This site on the beta chain of a bacterial serine dehydratase posed a problem of mixed chemistry. Greasy strand side chains lay beside a run of glycines, which offered little but backbone, and were flanked by a histidine and a glutamate. A binder had to cover the nonpolar surface while satisfying those polar groups. All structures and binding verdicts below were computed, not measured.

Target sequence: MTSSPFSVSVFDLFKIGIGPSSSHTVGPMIAARQFACYLQASVGLAAVHGVAVELFGSLSATGVGHGTDRAVLLGLAGHEPDRINPEQIAPAIAQIRSSGTLALLGTHTVPFIEKEHLLFRRKSLPLHPNGMCFHAVNAQGEEIATREYYSVGGGFVIDATGERVLNLAAGADADAETAC

Starting 94-residue minibinder: NDEDEPITKEEIKSPAGLFLYQLIMQGVSIKEFLEELDKVPEKKQKEVKKLFIKMANQFDEASIKLILKYLEKHNSKNAKELAKVLKERLKKLQ

Here is the predicted structure of the unmutated complex.
């Protein structure tokens, strides 16, 4: 038992109930939280009226068995893999599922119905089997943000959006052209 | 640089291990990782790079290719050094 959350090792994370595979649980939680943080820093959470997540390849095929669905919900809600209280996981998930809402970063509530907003795609994205795509919409249902992430193991996540955004953002802010 | 050994609990709890895993758990990009690495003393940089390589040696070919793609976008000495090691790893997998 350590005196600080910052001294918790990666191996101790498995006791928080996320599952044994860091690429299917820890990585997706980190990616989901990064997306919510990106929304806050870019368009602002107040502009966000909905979010959706697409899981691809291996994350789609085995994700529920590894807890990827729960990891994504917890990450969007602002939880961090190394700091979440394991006793709070089940109640937090139950609250989201029963209410049909999710508080992005714990502060901004949007509708979230899993069968409509957490989608499992059978295909893989081109760069890696553990691909994810996150979307946000405004009050009119127009997409205002989308980001592509890959969970490569060890909790390590690659944001590949810069590659795609260069093709789509010819008139947009140049700060999205590289991985910042 | 002994690629067959997994990272030990002692290595994770070392100053270099805590540095590496805290950045990973906060979801930093390859760019941000390299920028933070450049800020620490050279001795610690070497220890962190060793741990990164040990971690990456357990990744599959697709993961190494993707990490390498993002490392090669950066001109830093640390990025070039890590890219060189991962390119050699990739050749062994192919």
């Amino acid at each position: 038992m350590t005196s600080s959350p910052f001294s918790v090792s990666v191996f101790d994370l498995f006791k928080i109930g996320i599952g044994p595979s860091s690429s299917h649980t820890v990585g997706p939680m980190i990616a989901a939280r990064q997306f919510a943080c990106y929304l806050q820093a870019s368009v602002g959470l107040a502009a966000v009226h909905g979010v959706a997540v697409e899981l691809f390849g291996s994350l789609s095929a085995t994700g529920v068995g590894h807890g990827t669905d729960r990891a994504v919900l917890l990450g969007l809600a602002g939880h961090e893999p190394d700091r979440i209280n394991p006793e709070q996981i089940a109640p937090a998930i139950a609250q989201i599922r029963s209410s049909g809402t999710l508080a992005l970063l714990g502060t901004h509530t949007v509708p979230f119905i899993e069968k409509e907003h957490l989608l499992f795609r059978r295909k893989s994205l081109p760069l890696h089997p553990n691909g994810m795509c996150f979307h946000a919409v405004n009050a009119q249902g127009e997409e205002i943000a989308t980001r592509e992430y890959y969970s490569v193991g060890g909790g390590f996540v690659i944001d590949a959006t810069g590659e795609r955004v260069l093709n789509l953002a010819a008139g947009a802010d140049a700060d999205a052209e590289t991985a910042c | 640089n002994d690629e067959d050994e997994p990272i030990t609990k002692e290595e994770i709890k070392s100053p270099a291990g805590l540095f590496l895993y805290q950045l990973i758990m906060q979801g930093v990009s390859i760019k941000e990782f390299l920028e933070e690495l450049d800020k620490v003393p050279e001795k610690k940089q070497k220890e962190v790079k060793k741990l990164f390589i040990k971690m990456a040696n357990q990744f599959d070919e697709a993961s190494i290719k993707l990490i390498l793609k993002y490392l090669e976008k950066h001109n830093s000495k640390n990025a070039k050094e890590l890219a060189k090691v991962l390119k050699e790893r990739l050749k062994k997998l192919q």

In the starting model, binder helix 2 lay against target Val10, Val26 and Phe156. Helix 5 ran from target His128 across Val152 and Ile158 to Glu163. Every mutation was made in the binder, on the running best.

## Candidate 1

With p.Asp4Asn, p.Lys9Glu and p.Asp60Glu, the design ranked higher than the start and became the running best. Loop position 4 stayed clear of the target, and loop position 60 still only grazed target His128. In helix 1, Glu9 rested against target Val8, where lysine had found no lasting partner. That contact or the more negative charge may have helped, but neither was tested separately.

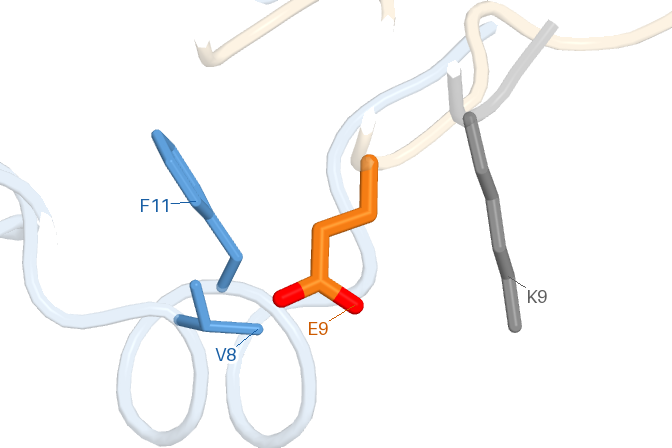
The p.Lys9Glu site with target Val8 and Phe11; close-ups show old side chains in gray, new ones in orange and target residues in blue. In every panel, a dashed line is a polar contact in that particular model; some don't hold up in repeat predictions, and the text doesn't count them.

## Candidate 2

The pair p.Ile24Arg and p.Glu36Tyr was strongly disfavored by the calculation. Ile24 in helix 2 had covered target Gly155 and Phe156, whereas Glu36 in helix 3 had no regular partner. The variant could not be placed reliably, so its contacts were unknown. Burying a charge against an aromatic ring and bare backbone was the likelier cost.

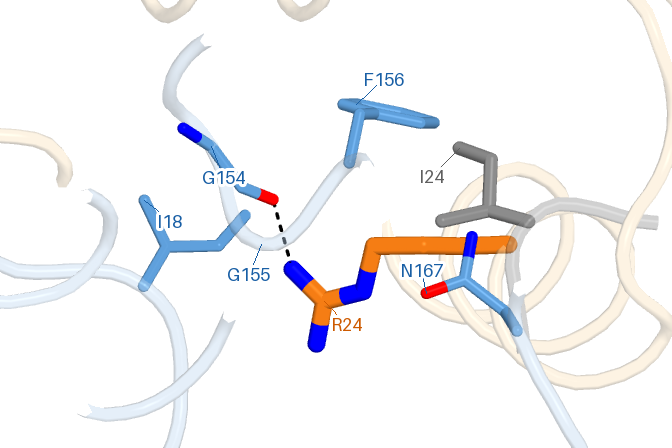
The p.Ile24Arg site with target Gly154, Gly155 and Phe156.

## Candidate 3

Combining p.Met55Tyr and p.Ser63Gln made the design rank far lower. Met55 in helix 4 had leaned on target Phe156. Ser63 in helix 5 had hydrogen-bonded to target His128 and the Val152 backbone. No dependable binding geometry emerged. Both replacements were bulkier, and glutamine may have been too long to reproduce serine's close-range bonds.

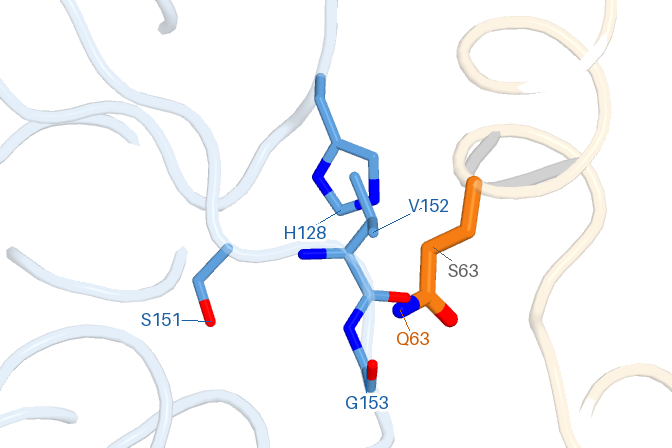
The p.Ser63Gln mutation overlaid on the earlier pose, with target His128 and Val152.

## Candidate 4

A design carrying p.Glu9Asn and p.Glu60Tyr badly underperformed in silico. Glu9 had touched target Val8 and Glu60 had skimmed His128, but the variant's placement was uncertain. Such light contacts did not explain so large a drop. Losing two negative charges or crowding the histidine with a ring remained possibilities.

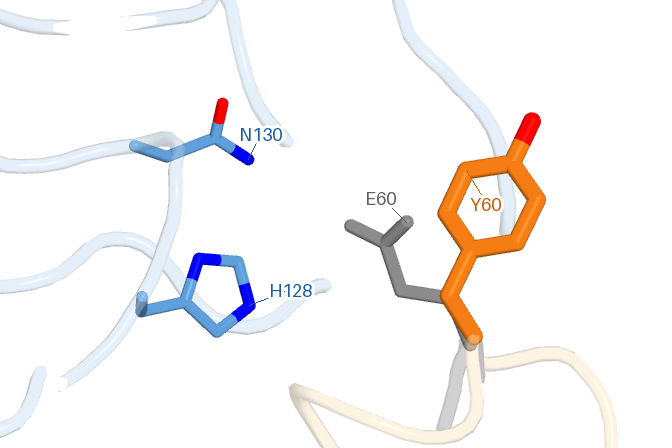
The p.Glu60Tyr mutation overlaid on the earlier pose, with target His128 and Asn130.

## Candidate 5

Together, p.Lys44Glu and p.Asn57Ser were predicted to stabilize the complex, and both were carried forward. Neither helix 4 position engaged the target before or after. Elsewhere, binder Glu9 gained a contact with target Phe11, and binder Met25 with target Leu13. The benefit was presumably indirect, perhaps through charge or a small adjustment of the helices.

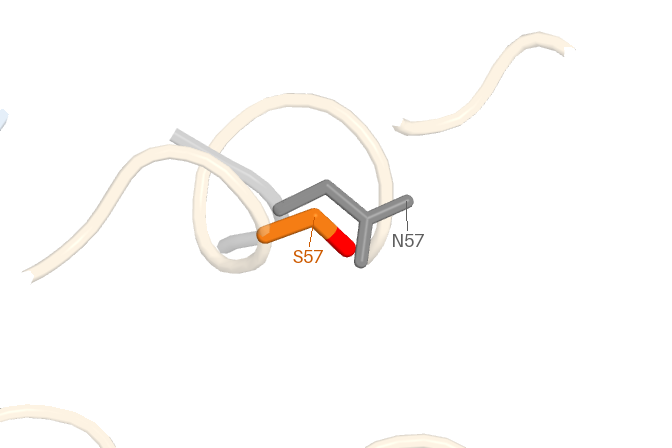
The p.Asn57Ser site, with no target residue near enough to be drawn.

## Candidate 6

Introducing p.Ala62Glu and p.Ser63Pro was predicted to destabilize the complex severely. In helix 5, Ala62 had sat against target His128, next to the hydrogen-bonding Ser63. The new complex was too uncertain to interpret. Proline lacked the hydroxyl and could have distorted the helix, while glutamate put a larger, charged group where a methyl had fitted.

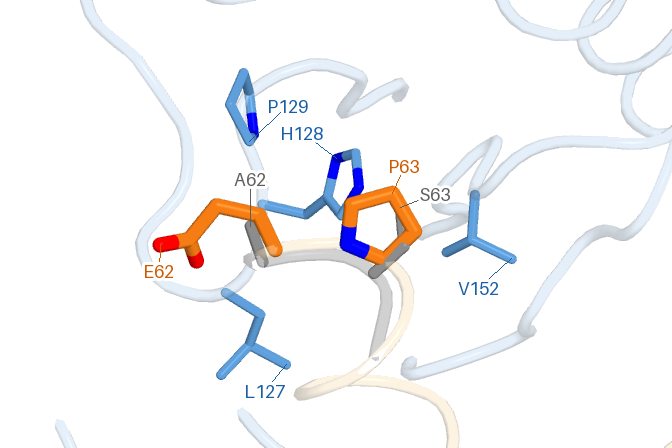
The p.Ser63Pro and p.Ala62Glu mutations overlaid on the earlier pose, with target His128, Pro129 and Val152.

## Candidate 7

The set p.Gln26Met, p.Phe59Asn and p.Tyr70Arg ranked much lower. Gln26 in helix 2 had only brushed target Gln34. Loop residue Phe59 had covered target Gly153 and Gly154. Tyr70 in helix 5 had lain against target Ile158 and Ala160 and hydrogen-bonded to Glu163. No trustworthy arrangement was found. Arginine could in principle pair with glutamate, but losing two rings probably removed too much nonpolar cover.

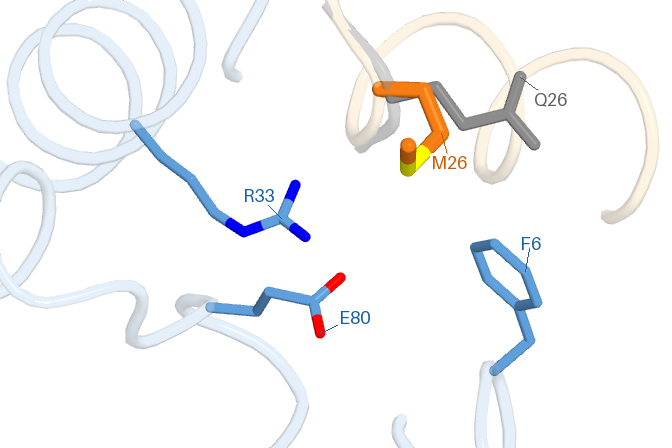
The p.Gln26Met mutation overlaid on the earlier pose, with target Phe6, Arg33 and Glu80.

## Candidate 8

The calculation heavily disfavored p.Gln26Glu with p.Ala62Met and p.Ile67Val, and left the binder's position unresolved. Methionine may have crowded target His128, where Ala62 had rested. Valine shortened a helix 5 side chain that had reached target Val152, and Glu26 added charge near target Gln34. The three effects could not be separated.

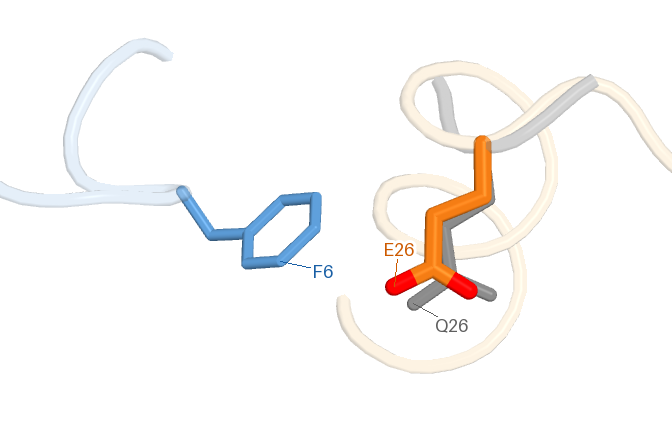
The p.Gln26Glu mutation overlaid on the earlier pose, with target Phe6.

## Candidate 9

With p.Ile12Tyr, p.Ala62Val and p.Leu66Phe, the design underperformed by a wide margin in silico. Ile12 in helix 1 had touched target Val10 and Phe11, and Ala62 had touched His128. Leu66 in helix 5 had nestled among target Leu127, His128, Tyr150 and Ile158. No reliable complex was obtained. All three side chains grew, so overpacking was a plausible cause.

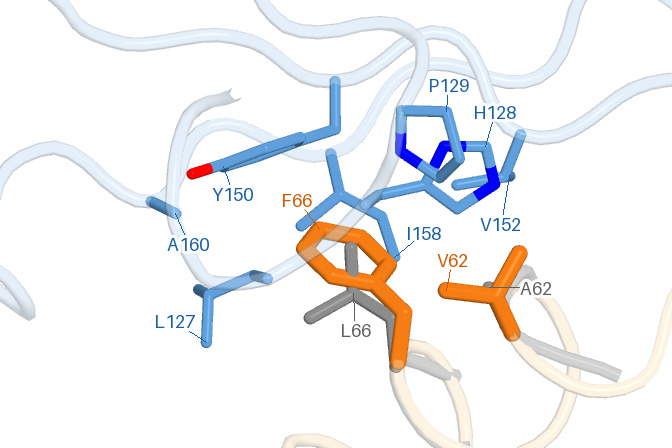
The p.Leu66Phe and p.Ala62Val mutations overlaid on the earlier pose, with target Leu127, His128, Tyr150 and Ile158.

## Candidate 10

Pairing p.Glu9Phe with p.Tyr70His sent the design far lower in the ranking. Phe9 did not keep glutamate's contact with target Phe11. His70 still met target Ile158 and hydrogen-bonded to Glu163, but no longer rested against Ala160. The binder shifted, with Ile12 and Tyr21 leaving target Val10, and Met25 leaving target Leu13. Preserving the hydrogen bond was evidently insufficient amid these packing losses.

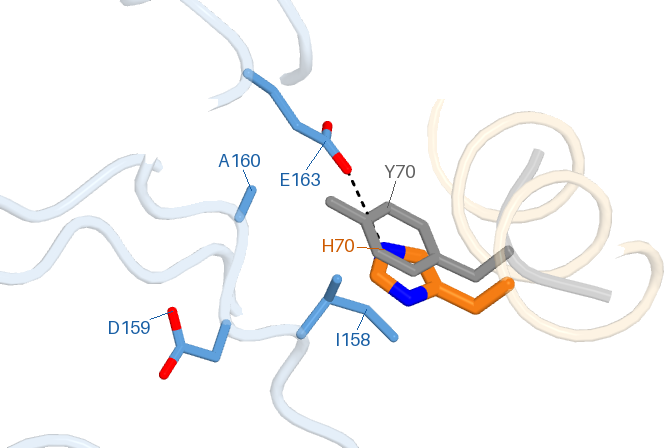
The p.Tyr70His site with target Ile158, Ala160 and Glu163.

## Candidate 11

The mutations p.Met25Val, p.Phe59Tyr and p.Ala62Asp were predicted to destabilize the complex greatly. Met25 in helix 2 had spanned target Leu13, Ile30 and Asp82, a reach that valine probably could not match. Tyr59 brought a hydroxyl toward the target's glycines, and Asp62 put a charge beside target His128. Without a credible model, any of these could have been responsible.

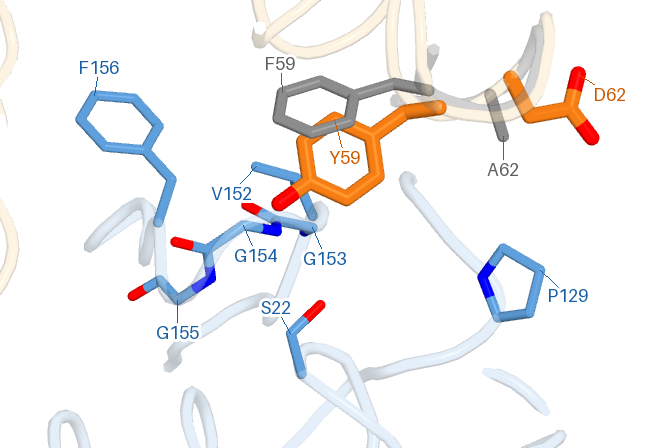
The p.Phe59Tyr and p.Ala62Asp mutations overlaid on the earlier pose, with target Pro129, Gly153 and Gly154.

## Candidate 12

A variant bearing p.Phe59Leu, p.Ser63Gln and p.Leu66Trp was sharply disfavored by the calculation, with no well-defined binding mode. Leucine replaced the ring over target Gly153 and Gly154. Glutamine again displaced the serine bonded to target His128 and Val152. Tryptophan, like phenylalanine earlier, may have been too bulky for the space between target Leu127 and Tyr150.

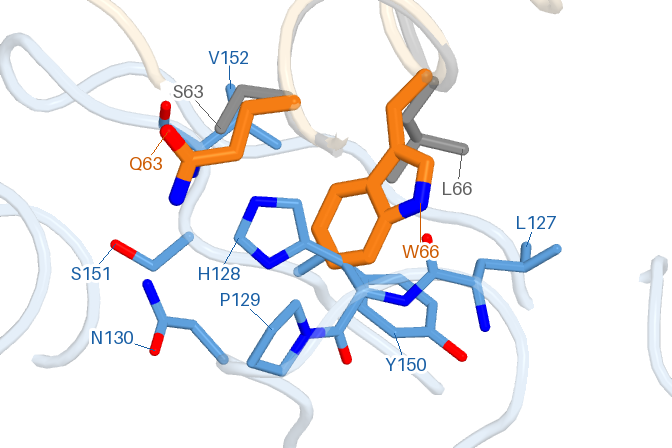
The p.Leu66Trp and p.Ser63Gln mutations overlaid on the earlier pose, with target Leu127, His128, Tyr150 and Val152.

## Candidate 13

The combination of p.Ser63Ile and p.Tyr70Ala ranked far lower and could not be positioned with any certainty. Isoleucine had no hydroxyl to offer target His128 or the Val152 backbone. Alanine could neither reach target Glu163 nor cover Ile158 as tyrosine had. Helix 5 had probably lost its grip at two separate points.

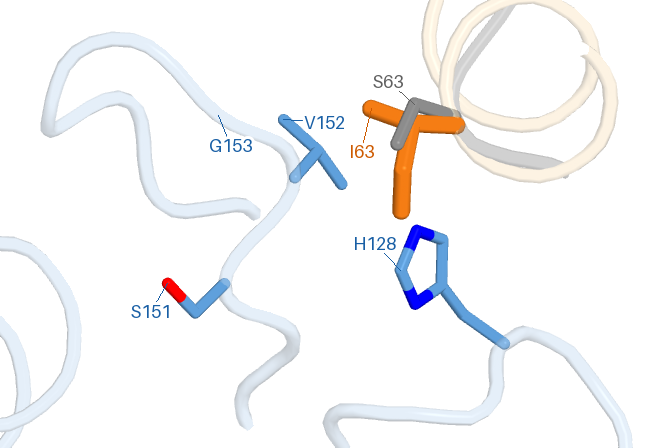
The p.Ser63Ile mutation overlaid on the earlier pose, with target His128 and Val152.

## Candidate 14

In silico, p.Tyr21Asp with p.Lys73Arg underperformed severely. Tyr21 in helix 2 had lain against target Val10, and Lys73 in helix 5 had formed a salt bridge with target Glu163. The variant's contacts could not be established. Arginine kept the positive charge, so a carboxylate facing a nonpolar patch seemed the larger disturbance.

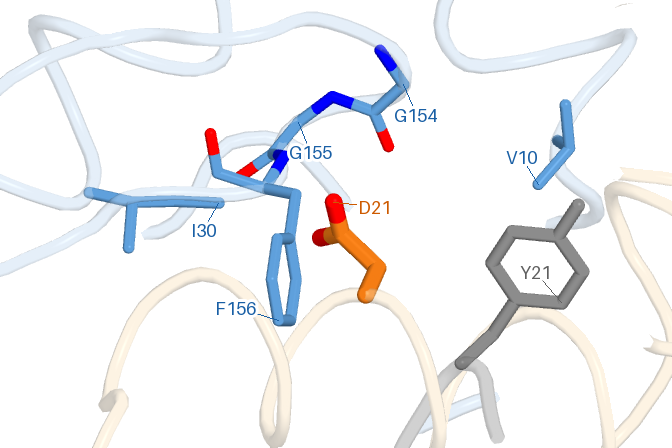
The p.Tyr21Asp mutation overlaid on the earlier pose, with target Val10, Ile30 and Phe156.

## Candidate 15

The trio p.Tyr21Phe, p.Ala62Val and p.Ile67Val was strongly disfavored, again without a usable model of the complex. The changes were modest: a hydroxyl removed near target Val10, branching added beside His128, and a carbon trimmed against Val152. Both valine substitutions had appeared in earlier low-ranking candidates, hinting that helix 5 needed a close fit.

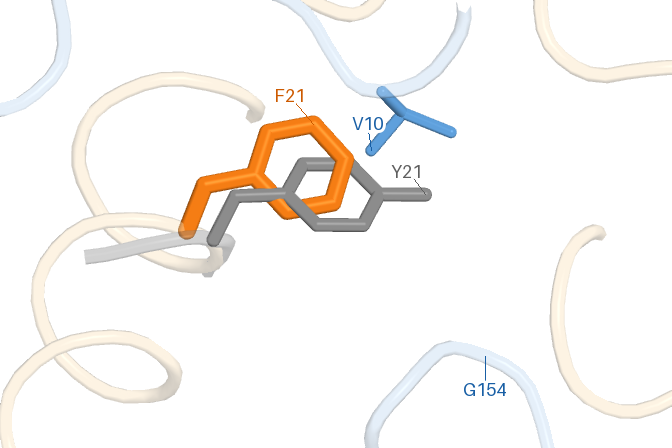
The p.Tyr21Phe mutation overlaid on the earlier pose, with target Val10 and Gly154.

## Candidate 16

Carrying p.Leu18Val and p.Phe59Met, the design outperformed the running best in silico and replaced it. Position 18 in helix 2 only grazed target Phe6 with either side chain. Phe59 had covered target Gly153 and Gly154, whereas Met59 lay against Val152 and Gly153. Binder Met25 lost its contact with target Leu13. Methionine's flexible, unbranched chain may have followed the strand better than a ring, although Val18 could also have contributed.

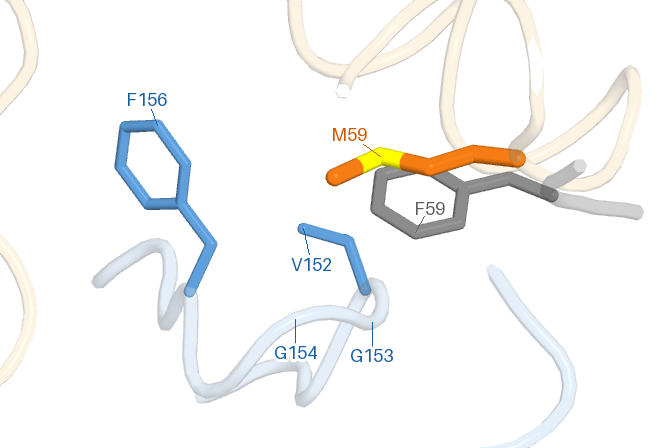
The p.Phe59Met site with target Val152, Gly153, Gly154 and Phe156.

## Candidate 17

The design with p.Ile12Ala, p.Gln22Arg and p.Met55Ala ranked lower. Ile12 had by then lost regular contact with the target, but Ala12 met target Phe11 and Phe14. Arg22 in helix 2 gave up glutamine's contact with target Phe6, while Ala55 still touched Phe156. Binder Ile7 and Leu20 gained target Phe14, and Tyr21 gained Leu13. However, binder Met25 left target Val26 and Met59 left Gly153. New contacts near the target's N-terminus apparently did not repay a loosened center.

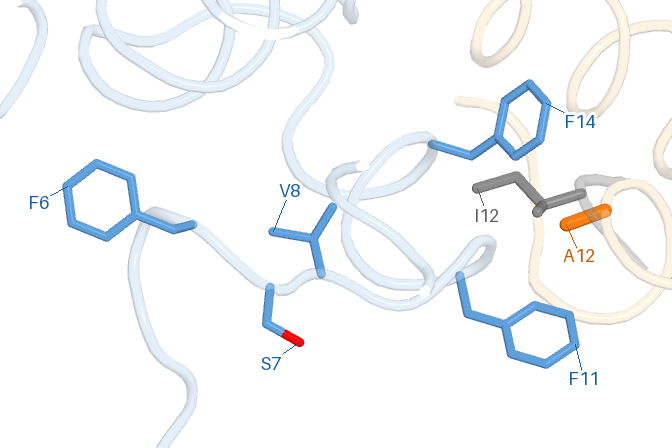
The p.Ile12Ala site with target Phe6, Phe11 and Phe14.

## Candidate 18

Applying p.Ile30Leu and p.Lys73Arg was predicted to destabilize the complex. Arg73 kept the salt bridge to target Glu163. In helix 3, Leu30 settled against target Phe156, which isoleucine had only skimmed, but binder Phe52 and Met55 both lost that ring. Leucine may have displaced these helix 4 partners, though a cost from arginine, also present in candidate 14, was not excluded.

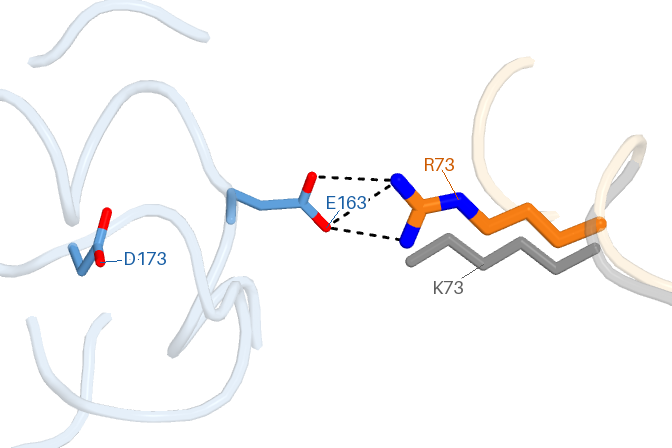
The p.Lys73Arg site with target Glu163 and Asp173.

## What the target wanted

Candidate 16 was the overall best. It ranked far higher than the start and had a confidently predicted interface. It carried p.Asp4Asn, p.Lys9Glu, p.Leu18Val, p.Lys44Glu, p.Asn57Ser, p.Phe59Met and p.Asp60Glu.

Final sequence: NDENEPITEEEIKSPAGVFLYQLIMQGVSIKEFLEELDKVPEKEQKEVKKLFIKMASQMEEASIKLILKYLEKHNSKNAKELAKVLKERLKKLQ

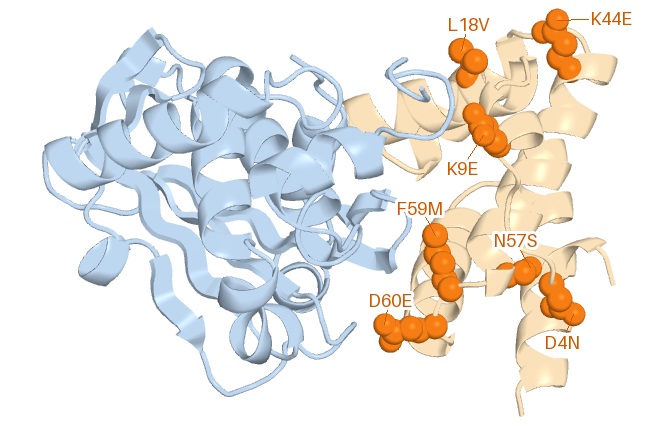
The final complex, with the target in pale blue, the binder in pale orange and side chains differing from the start as orange spheres.

The predictions favored nonpolar cover for target Phe156 from binder Ile24, Phe52 and Met55. They favored a long Met25 reaching target Val26, Ile30, Pro81 and Asp82, and a flexible Met59 over target Val152 and Gly153. The backbone of binder Gly27 hydrogen-bonded to target Gln34.

Along helix 5, they favored a small Ala62 beside target His128 and the short Ser63 hydroxyl bonded to His128 and the Val152 backbone. Aliphatic Leu66 fitted among target Leu127, Tyr150 and Ile158, with Ile67 against Val152. Tyr70 both covered target Ile158 and bonded to Glu163, whose charge was met by binder Lys69 and Lys73.

Because mutations came in groups, these preferences were inferences. The predictions argued against enlarging binder positions 62 or 66, replacing Ser63, shrinking Ile67 or Tyr70, and putting charge at 21 or 24. They favored keeping helix 5 intact and adjusting the periphery and the loop just before it.